User: The target is a DJ-1/PfpI family protein from Escherichia coli.

Target sequence: MKKIAILITDDISVFHLSVPLAIFADIIPDHSLFNVVLCSVQGKTIKTSHGMHITPEYDLSVLRTADMVIVPFWPSPDIVPEPQLTEALREAAQHNATIVSLCLGAYALAYSGLLEALLNKSNFC

Starting nanobody sequence: QVQLVETGGGLVQAGGSLRLSCAASGRTSRANVMAWFRQAPGTEREFVALILRRGRTIYADSVKGRFVISRDNDKNMAYLQMNSLKSEDTAIYYCGALLIDIDEDTGYIDPNYYWGQGTQVTVSS

Backbone model:
């Protein structure tokens, strides 16, 4: 069973979050193949752009054991990730996790030195 | 081209109920996610609820327990049953759809978002 860790951050749209959920929890019918989990920096509760609150089960430590890490959102190109986030992303890549970004999530990968990961800038807009 | 059509809006007294319908056609008939958003004058568009093709749902805190989203995949319809309506539920309600295309050659995940024209819901005291 593959562990899919989704990083959530403040101001994430529920629609953006629904993309990886739809892929791994809905489109792929064999749910025995994937364990999809949410994480945030320090496990903090996230306030979505639409006023919903999400408390993930995990902090960034789950990235050390994930087979895939998905960064579906980033608030702005000018916001630099906390060092603990860039370190966690680099460490996951060193342990052969697949690192995936959607739209603005690519900026977190860029700040982490992981720009050769999948980049999907045009699809957000 | 508008491929999502909302119906069922109208004027209703506080405490009453309405059921909104969203008909998806063309590409949106394949939507992985169907959703409802709303926008009152002078505010930003607010998330209400979403439903994945296999029936998993997410609700905004403000409507949880009062609204029920559903979909009929054979008829390409999404529905929002709105109960115990309050004046703050007054808004234009938009149906949204998310289609996820995966480029087999590059592995890029291409989320495409579609919106309907909206239907007015007015809750009077």
């Amino acid at each position: 069973m593959k562990k899919i860790a989704i990083l959530i951050t403040d101001d994430i749209s529920v629609f953006h979050l629904s993309v990886p959920l739809a892929i791994f929890a809905d489109i792929i019918p064999d749910h025995s193949l994937f364990n999809v989990v949410l994480c945030s920096v320090q496990g903090k509760t996230i306030k979505t752009s639409h006023g919903m609150h999400i408390t993930p089960e995990y902090d960034l430590s789950v990235l050390r054991t994930a087979d895939m890490v998905i960064v579906p959102f980033w608030p702005s190109p000018d916001i630099v990730p906390e060092p603990q986030l860039t370190e966690a992303l680099r460490e996951a890549a060193q342990h052969n996790a697949t690192i995936v970004s959607l739209c603005l999530g690519a900026y977190a990968l860029a700040y982490s030195g992981l720009l050769e990961a999948l980049l999907n800038k045009s699809n957000f807009c | 081209q508008v491929q999502l059509v909302e119906t069922g809006g109208g004027l209703v007294q506080a405490g009453g109920s309405l059921r909104l319908s969203c008909a998806a056609s063309g590409r949106t008939s394949r939507a992985n996610v169907m959703a409802w958003f709303r926008q009152a004058p002078g505010t930003e568009r607010e998330f209400v609820a979403l439903i994945l093709r296999r029936g998993r749902t997410i609700y905004a805190d403000s409507v949880k327990g009062r609204f029920v989203i559903s979909r009929d995949n054979d008829k390409n319809m999404a529905y929002l049953q709105m109960n115990s309506l309050k004046s703050e539920d007054t808004a234009i309600y938009y149906c949204g759809a998310l289609l996820i295309d995966i480029d087999e050659d590059t592995g890029y995940i291409d989320p495409n978002y579609y919106w309907g024209q909206g239907t007015q819901v007015t809750v009077s005291s």

Expert: All structures and outcomes discussed here come from computation, with nothing measured experimentally.

User: What happens with R54H and L98W in the binder?

Expert: The variant is a far poorer predicted binder than the start. Originally, R54 in CDR2 hydrogen-bonds with the target's D26, while L98 in CDR3 rests against the target's F15 and V19. The variant cannot be placed reliably, so its contacts are unknown. Tryptophan may crowd the leucine's site, but either replacement could be responsible.

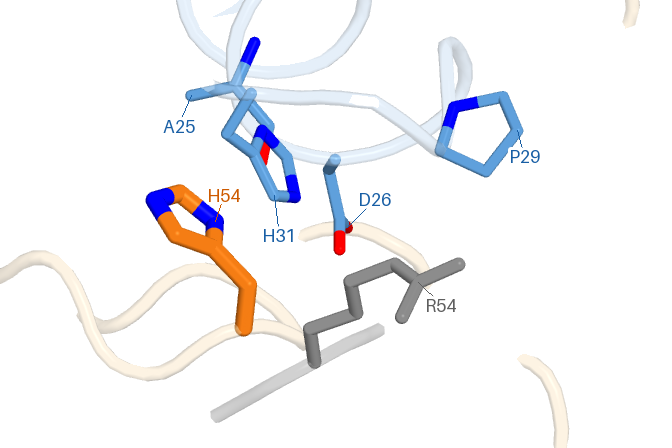
R54H near target A25, D26, P29 and H31, with the old side chain gray, the new one orange and target residues blue. Throughout, dashed lines are the polar contacts of just the one model drawn; only those that persist from model to model count as bonds in the text.

User: How do A97E and Y108V fare?

Expert: They come out behind the start in the prediction. Of these CDR3 residues, A97 grazes target F15 and Y108 leans on target L119. No dependable pose emerges afterward. Putting a charge near a phenyl ring could be costly, as could shrinking the tyrosine.

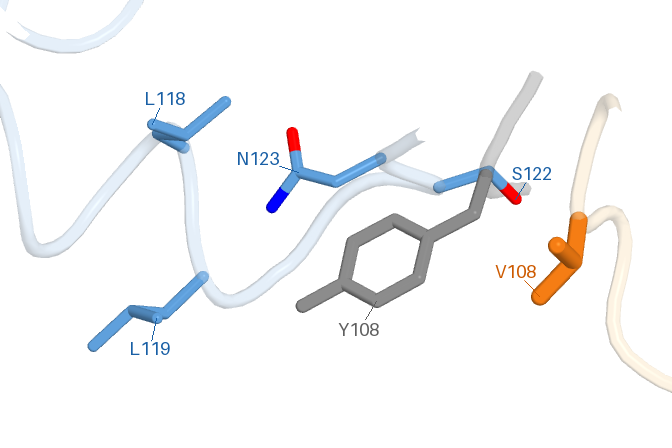
Y108V with target L118, L119, S122 and N123.

User: What about L52V with I100L?

Expert: This step is expected to hurt. In the start, CDR2's L52 meets target A22 and D26, and CDR3's I100 meets target V19 and I23. The new arrangement is uncertain. Both replacements stay hydrophobic, which suggests that reach or branching matters for at least one of them.

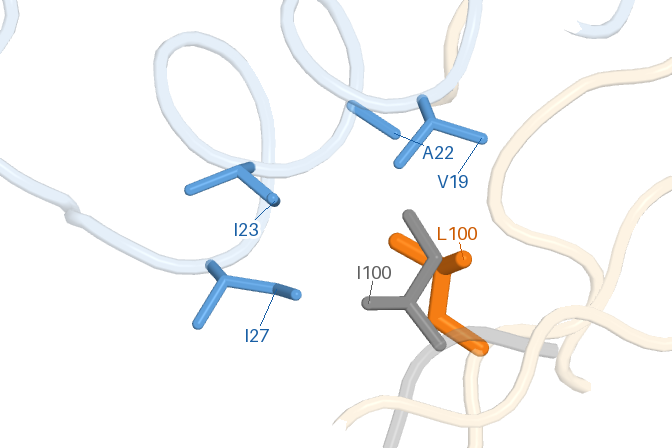
I100L beside target V19, A22, I23 and I27.

User: And L50V with I100T?

Expert: The pair is computed to be unfavorable against the start. L50 in CDR2 only brushes target V14 and S18, and valine is shorter still. Threonine would bring a hydroxyl to I100's nonpolar partners, target V19 and I23. Either could weaken packing, though there is no trustworthy pose to check.

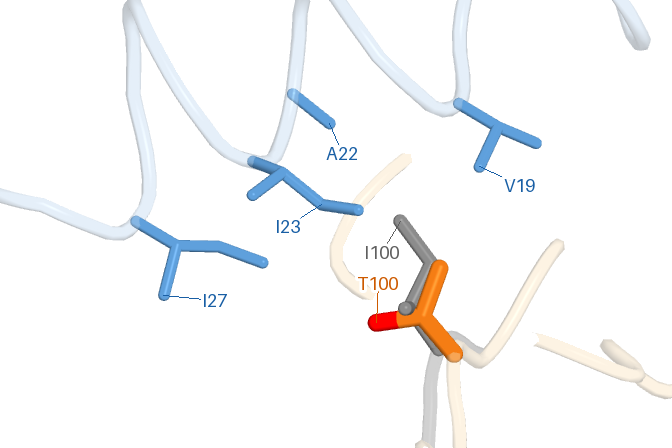
I100T, laid onto the earlier design's pose, with target V19, A22, I23 and I27.

User: What does I100L do alongside Y113D?

Expert: It gives a poorer predicted binder, so the start remains the running best. Y113 in CDR3 lies against target F15 and H16, and aspartate would trade its broad ring for a small charged group. That plausibly suits the site badly, but the variant's placement is unresolved and I100L may contribute.

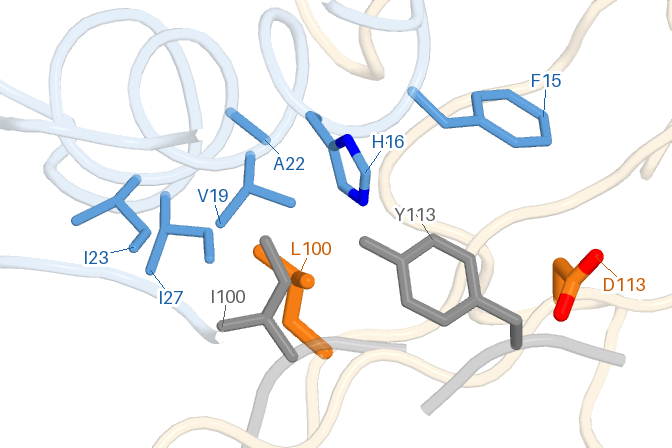
I100L and Y113D with target F15, H16, V19, A22, I23 and I27.

User: What about L52F alone?

Expert: L52F comes out ahead in the prediction and joins the running best. Phenylalanine keeps the leucine's contacts with target A22 and D26 and also reaches S18 and L21. These residues lie along one face of a target helix, and the larger ring probably helps by covering more of that face.

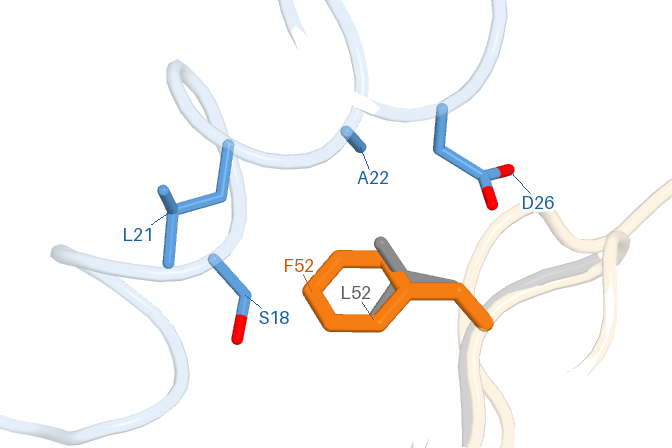
L52F against target S18, L21, A22 and D26.

User: From there, how do L50T and F52H compare?

Expert: They are expected to hurt, and F52 stays. Binder T50 skims target V14 and S18, as leucine does. Binder H52 retains target L21, A22 and D26 and hydrogen-bonds to D26, but loses S18. Elsewhere, binder R54 picks up target H31, and binder I100 picks up target I27. These gains apparently fail to offset making the two CDR2 side chains smaller and more polar.

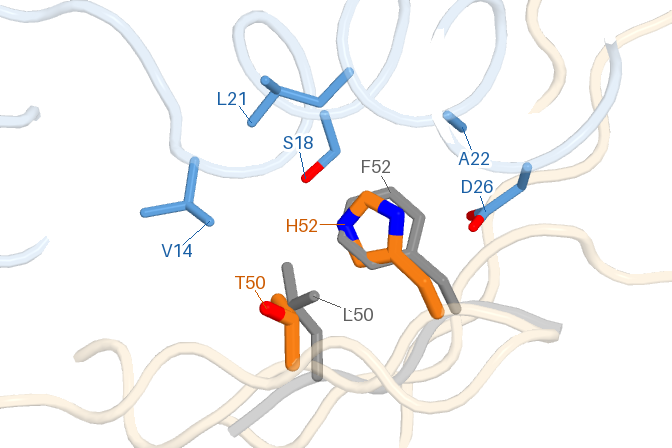
F52H and L50T with target V14, S18, L21, A22 and D26.

User: What follows from F52L with L98Q?

Expert: The prediction puts this variant far behind the running best, with no reliable binding geometry. It gives up the ring at binder position 52 and puts an amide where L98 touches target F15, S18 and V19. Burying that amide without hydrogen-bond partners could add to the cost of undoing L52F.

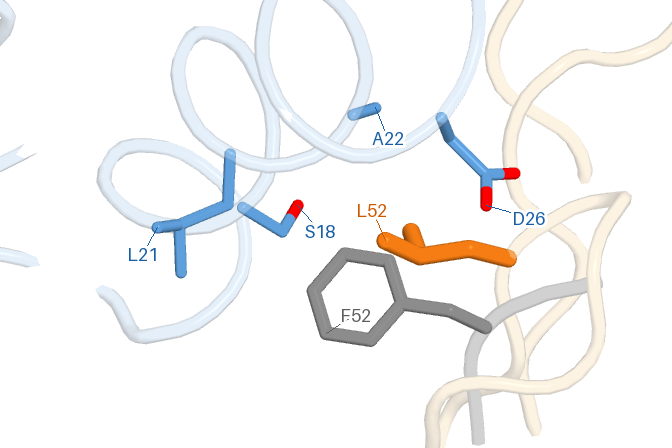
F52L beside target S18, L21, A22 and D26.

User: And I100T by itself?

Expert: It is computed to be strongly unfavorable. Binder I100 sits against target V19 and I23, whereas the threonine variant has no convincing placement. Both side chains branch at the beta carbon, so this isolated replacement points to a need for nonpolar bulk here.

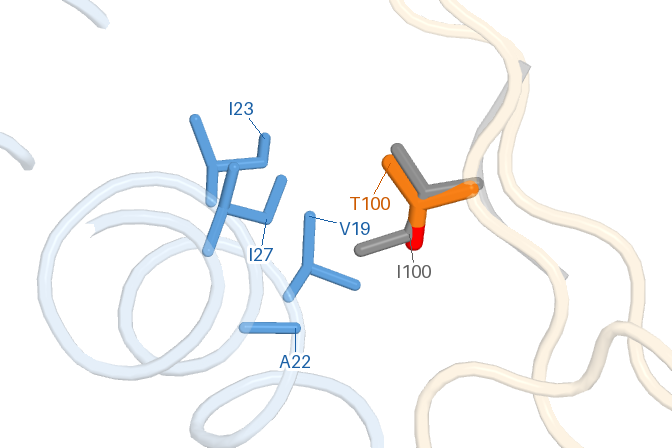
I100T with target V19, A22, I23 and I27.

User: How does A35N in CDR1 turn out?

Expert: The result is a poorer predicted binder. Alanine fits against target F15, while asparagine hardly reaches it despite being larger. Binder P111 also loses target V19, although binder N32 gains target I27 and binder Y108 hydrogen-bonds to target N123. A polar group beside F15 may be shifting the whole fit.

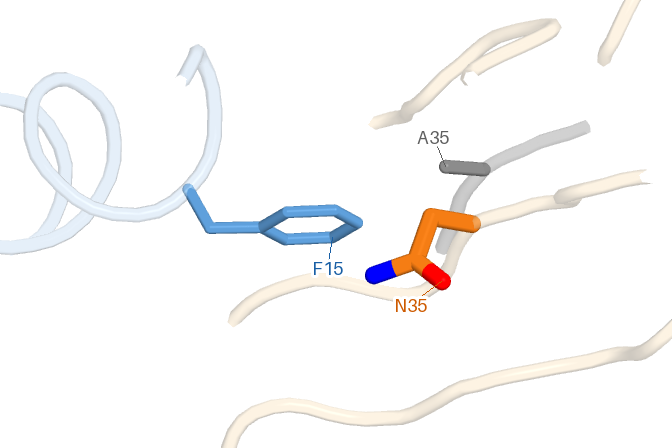
A35N next to target F15.

User: What does R54N do?

Expert: It comes out about level in the prediction, and the running best keeps R54. Asparagine loses arginine's packing against target D26 and P29 but adds a hydrogen bond to the backbone of target A25. The bond from the binder's own backbone to D26 survives, which may explain the tolerance.

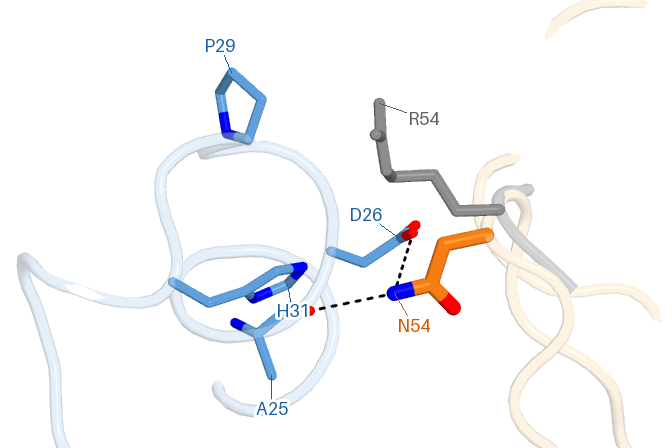
R54N with target A25, D26, P29 and H31.

User: What about L50F and L98I together?

Expert: They are expected to hurt a great deal. In the running best, L50 lightly meets target V14 and S18, and L98 nestles against target F15, S18 and V19. The variant's contacts cannot be assigned with confidence. The ring may be too large, or isoleucine's branching may fit poorly; this step cannot separate the two.

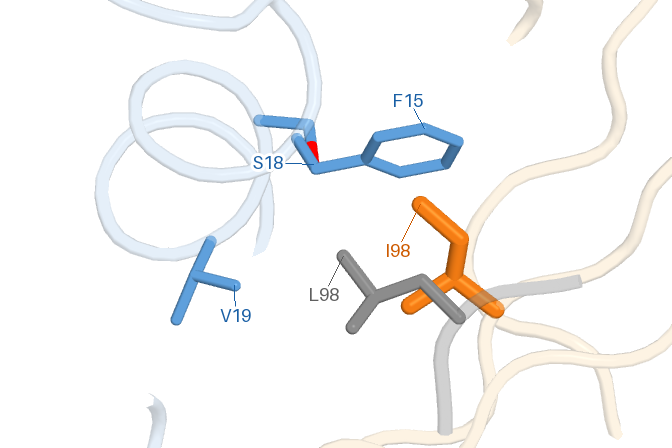
L98I among target F15, S18 and V19.

User: And F52A?

Expert: F52A makes a much poorer predicted binder, without a credible pose. A methyl group is unlikely to span target S18, L21, A22 and D26 as the ring does. Together with the leucine comparison, this supports a need for broad coverage of that helix.

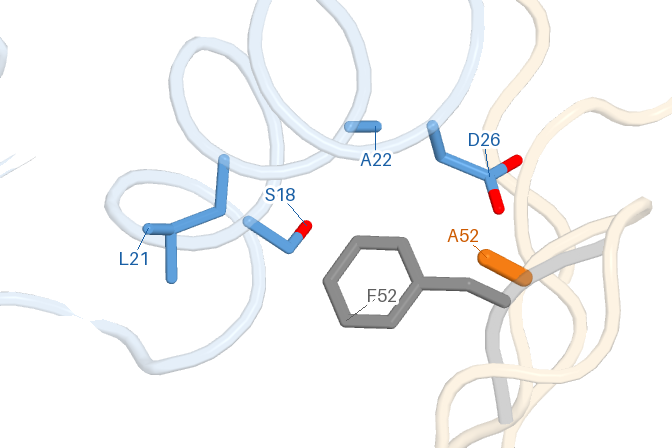
F52A facing target S18, L21, A22 and D26.

User: How do P111Y and Y113V in CDR3 fare?

Expert: The pair is computed to be favorable, and both enter the running best. Where proline contacts only target V19, Y111 also reaches target L102, S122 and F124. Binder V113 preserves the old tyrosine's contact with target F15 and adds F124. The loop now links the helix to another hydrophobic patch, a plausible benefit that cannot be credited to either replacement alone.

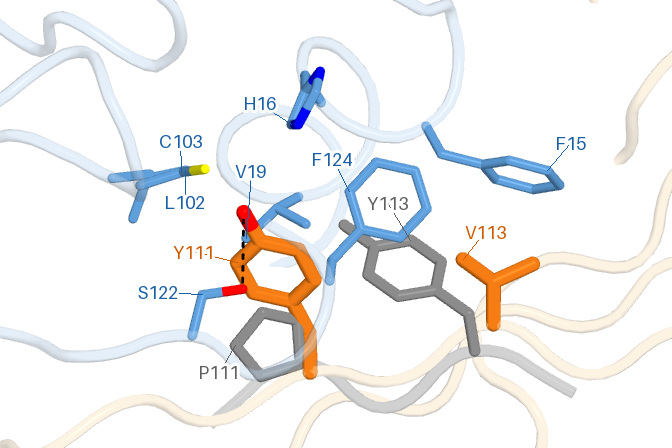
P111Y and Y113V with target F15, H16, V19, L102, S122 and F124.

User: What happens on adding Y108Q and I109W?

Expert: This is a better predicted binder and becomes the running best. Going into this step, binder Y108 has no stable target contact, and Q108 only grazes target L118, L119 and K121. Binder I109 touches target I23, whereas W109 extends across I23, F24, M68, I70, V100 and L102. Binder Y111 also gains a hydrogen bond to target H16. The indole appears to fill a hydrophobic pocket, though glutamine's share is not isolated.

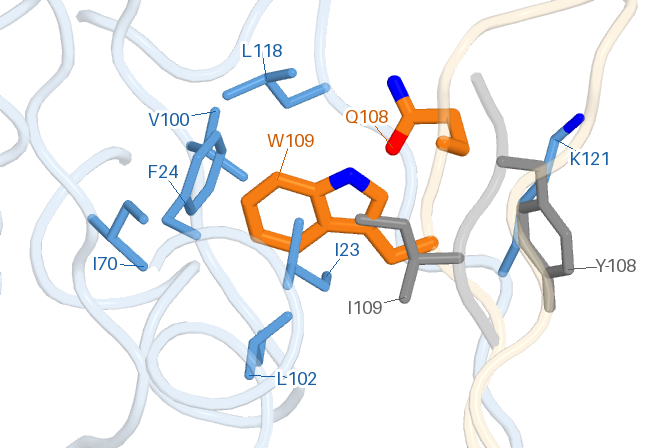
I109W and Y108Q with target I23, F24, I70, V100, L102, L118 and K121.

User: What about V33I with W109A?

Expert: That combination comes out far behind in the prediction. Binder A109 keeps only a faint contact with target I23, leaving the pocket vacant. In CDR1, I33 settles against target S18, where valine merely brushes F15, S18 and A22, but binder L98 loses S18. Removing the indole is the likelier cause, although V33I may contribute.

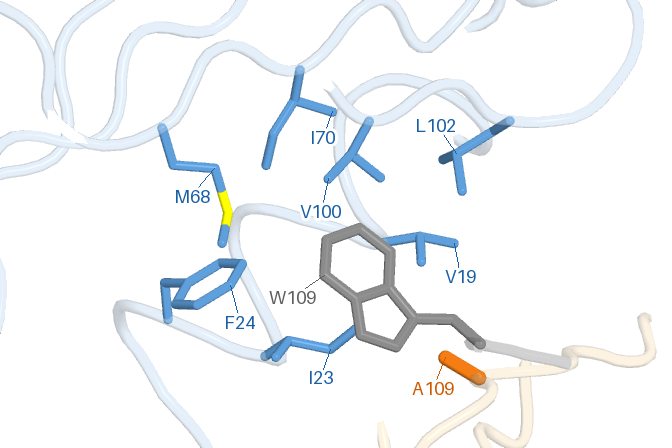
W109A with target V19, I23, F24, M68, I70, V100 and L102.

User: And F52L with I100L?

Expert: The step is computed to be highly unfavorable, and neither replacement is kept. Binder L52 holds target A22 and D26 but lets go of S18 and L21. Binder L98 also loses target S18, while binder V33 gains target F15. L100 meets target V19 and I23 just as isoleucine does, so its contacts explain none of the decline. Reduced helix coverage probably plays a part.

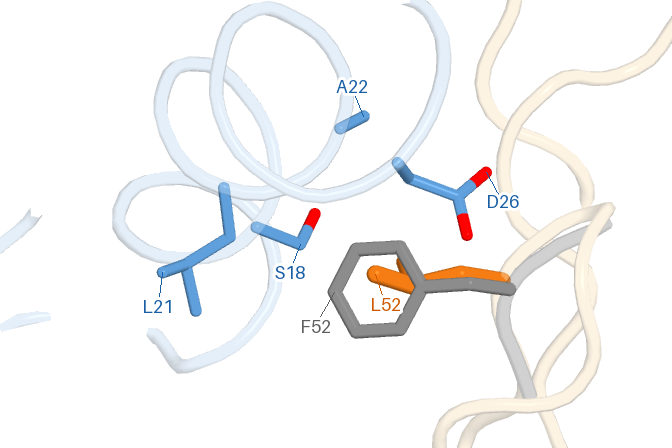
F52L alongside target S18, L21, A22 and D26.

User: Which design is best overall?

Expert: The one carrying L52F, Y108Q, I109W, P111Y and Y113V is a far better predicted binder than the start, with a confidently modelled interface.

Its sequence is: QVQLVETGGGLVQAGGSLRLSCAASGRTSRANVMAWFRQAPGTEREFVALIFRRGRTIYADSVKGRFVISRDNDKNMAYLQMNSLKSEDTAIYYCGALLIDIDEDTGQWDYNVYWGQGTQVTVSS

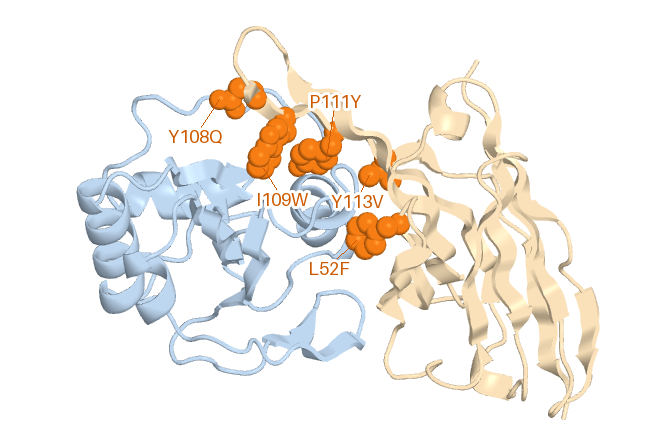
The whole final complex, with the target pale blue, the binder pale orange and side chains that differ from the start as orange spheres.

User: What does this target want from a binder?

Expert: The predictions favor broad, well-shaped hydrophobic coverage of the target's helical stretch from V14 to D26 and the pocket beside it. That means a phenyl ring at binder position 52 along the helix, and tryptophan at 109 among target I23, F24, M68, I70, V100 and L102. Binder Y111 and V113 are favored as a pair, both reaching target F124, with the tyrosine hydrogen-bonding to its backbone and to target H16.

They also favor keeping small A35 and aliphatic L98 on the binder against target F15, and binder I100 against target V19 and I23. Framework residues F37, F47 and W115 supply further aromatic packing, though no step tests them. The backbones of binder R53 and R54 hydrogen-bond to target D26, and position 54 accepts arginine or asparagine.

The clearest things to avoid, by these predictions, are shrinking binder F52 and putting polar side chains at 35 or 100. Shrinking W109, replacing L50 or L98, and even the conservative I100L also look risky, although that evidence comes only from paired replacements.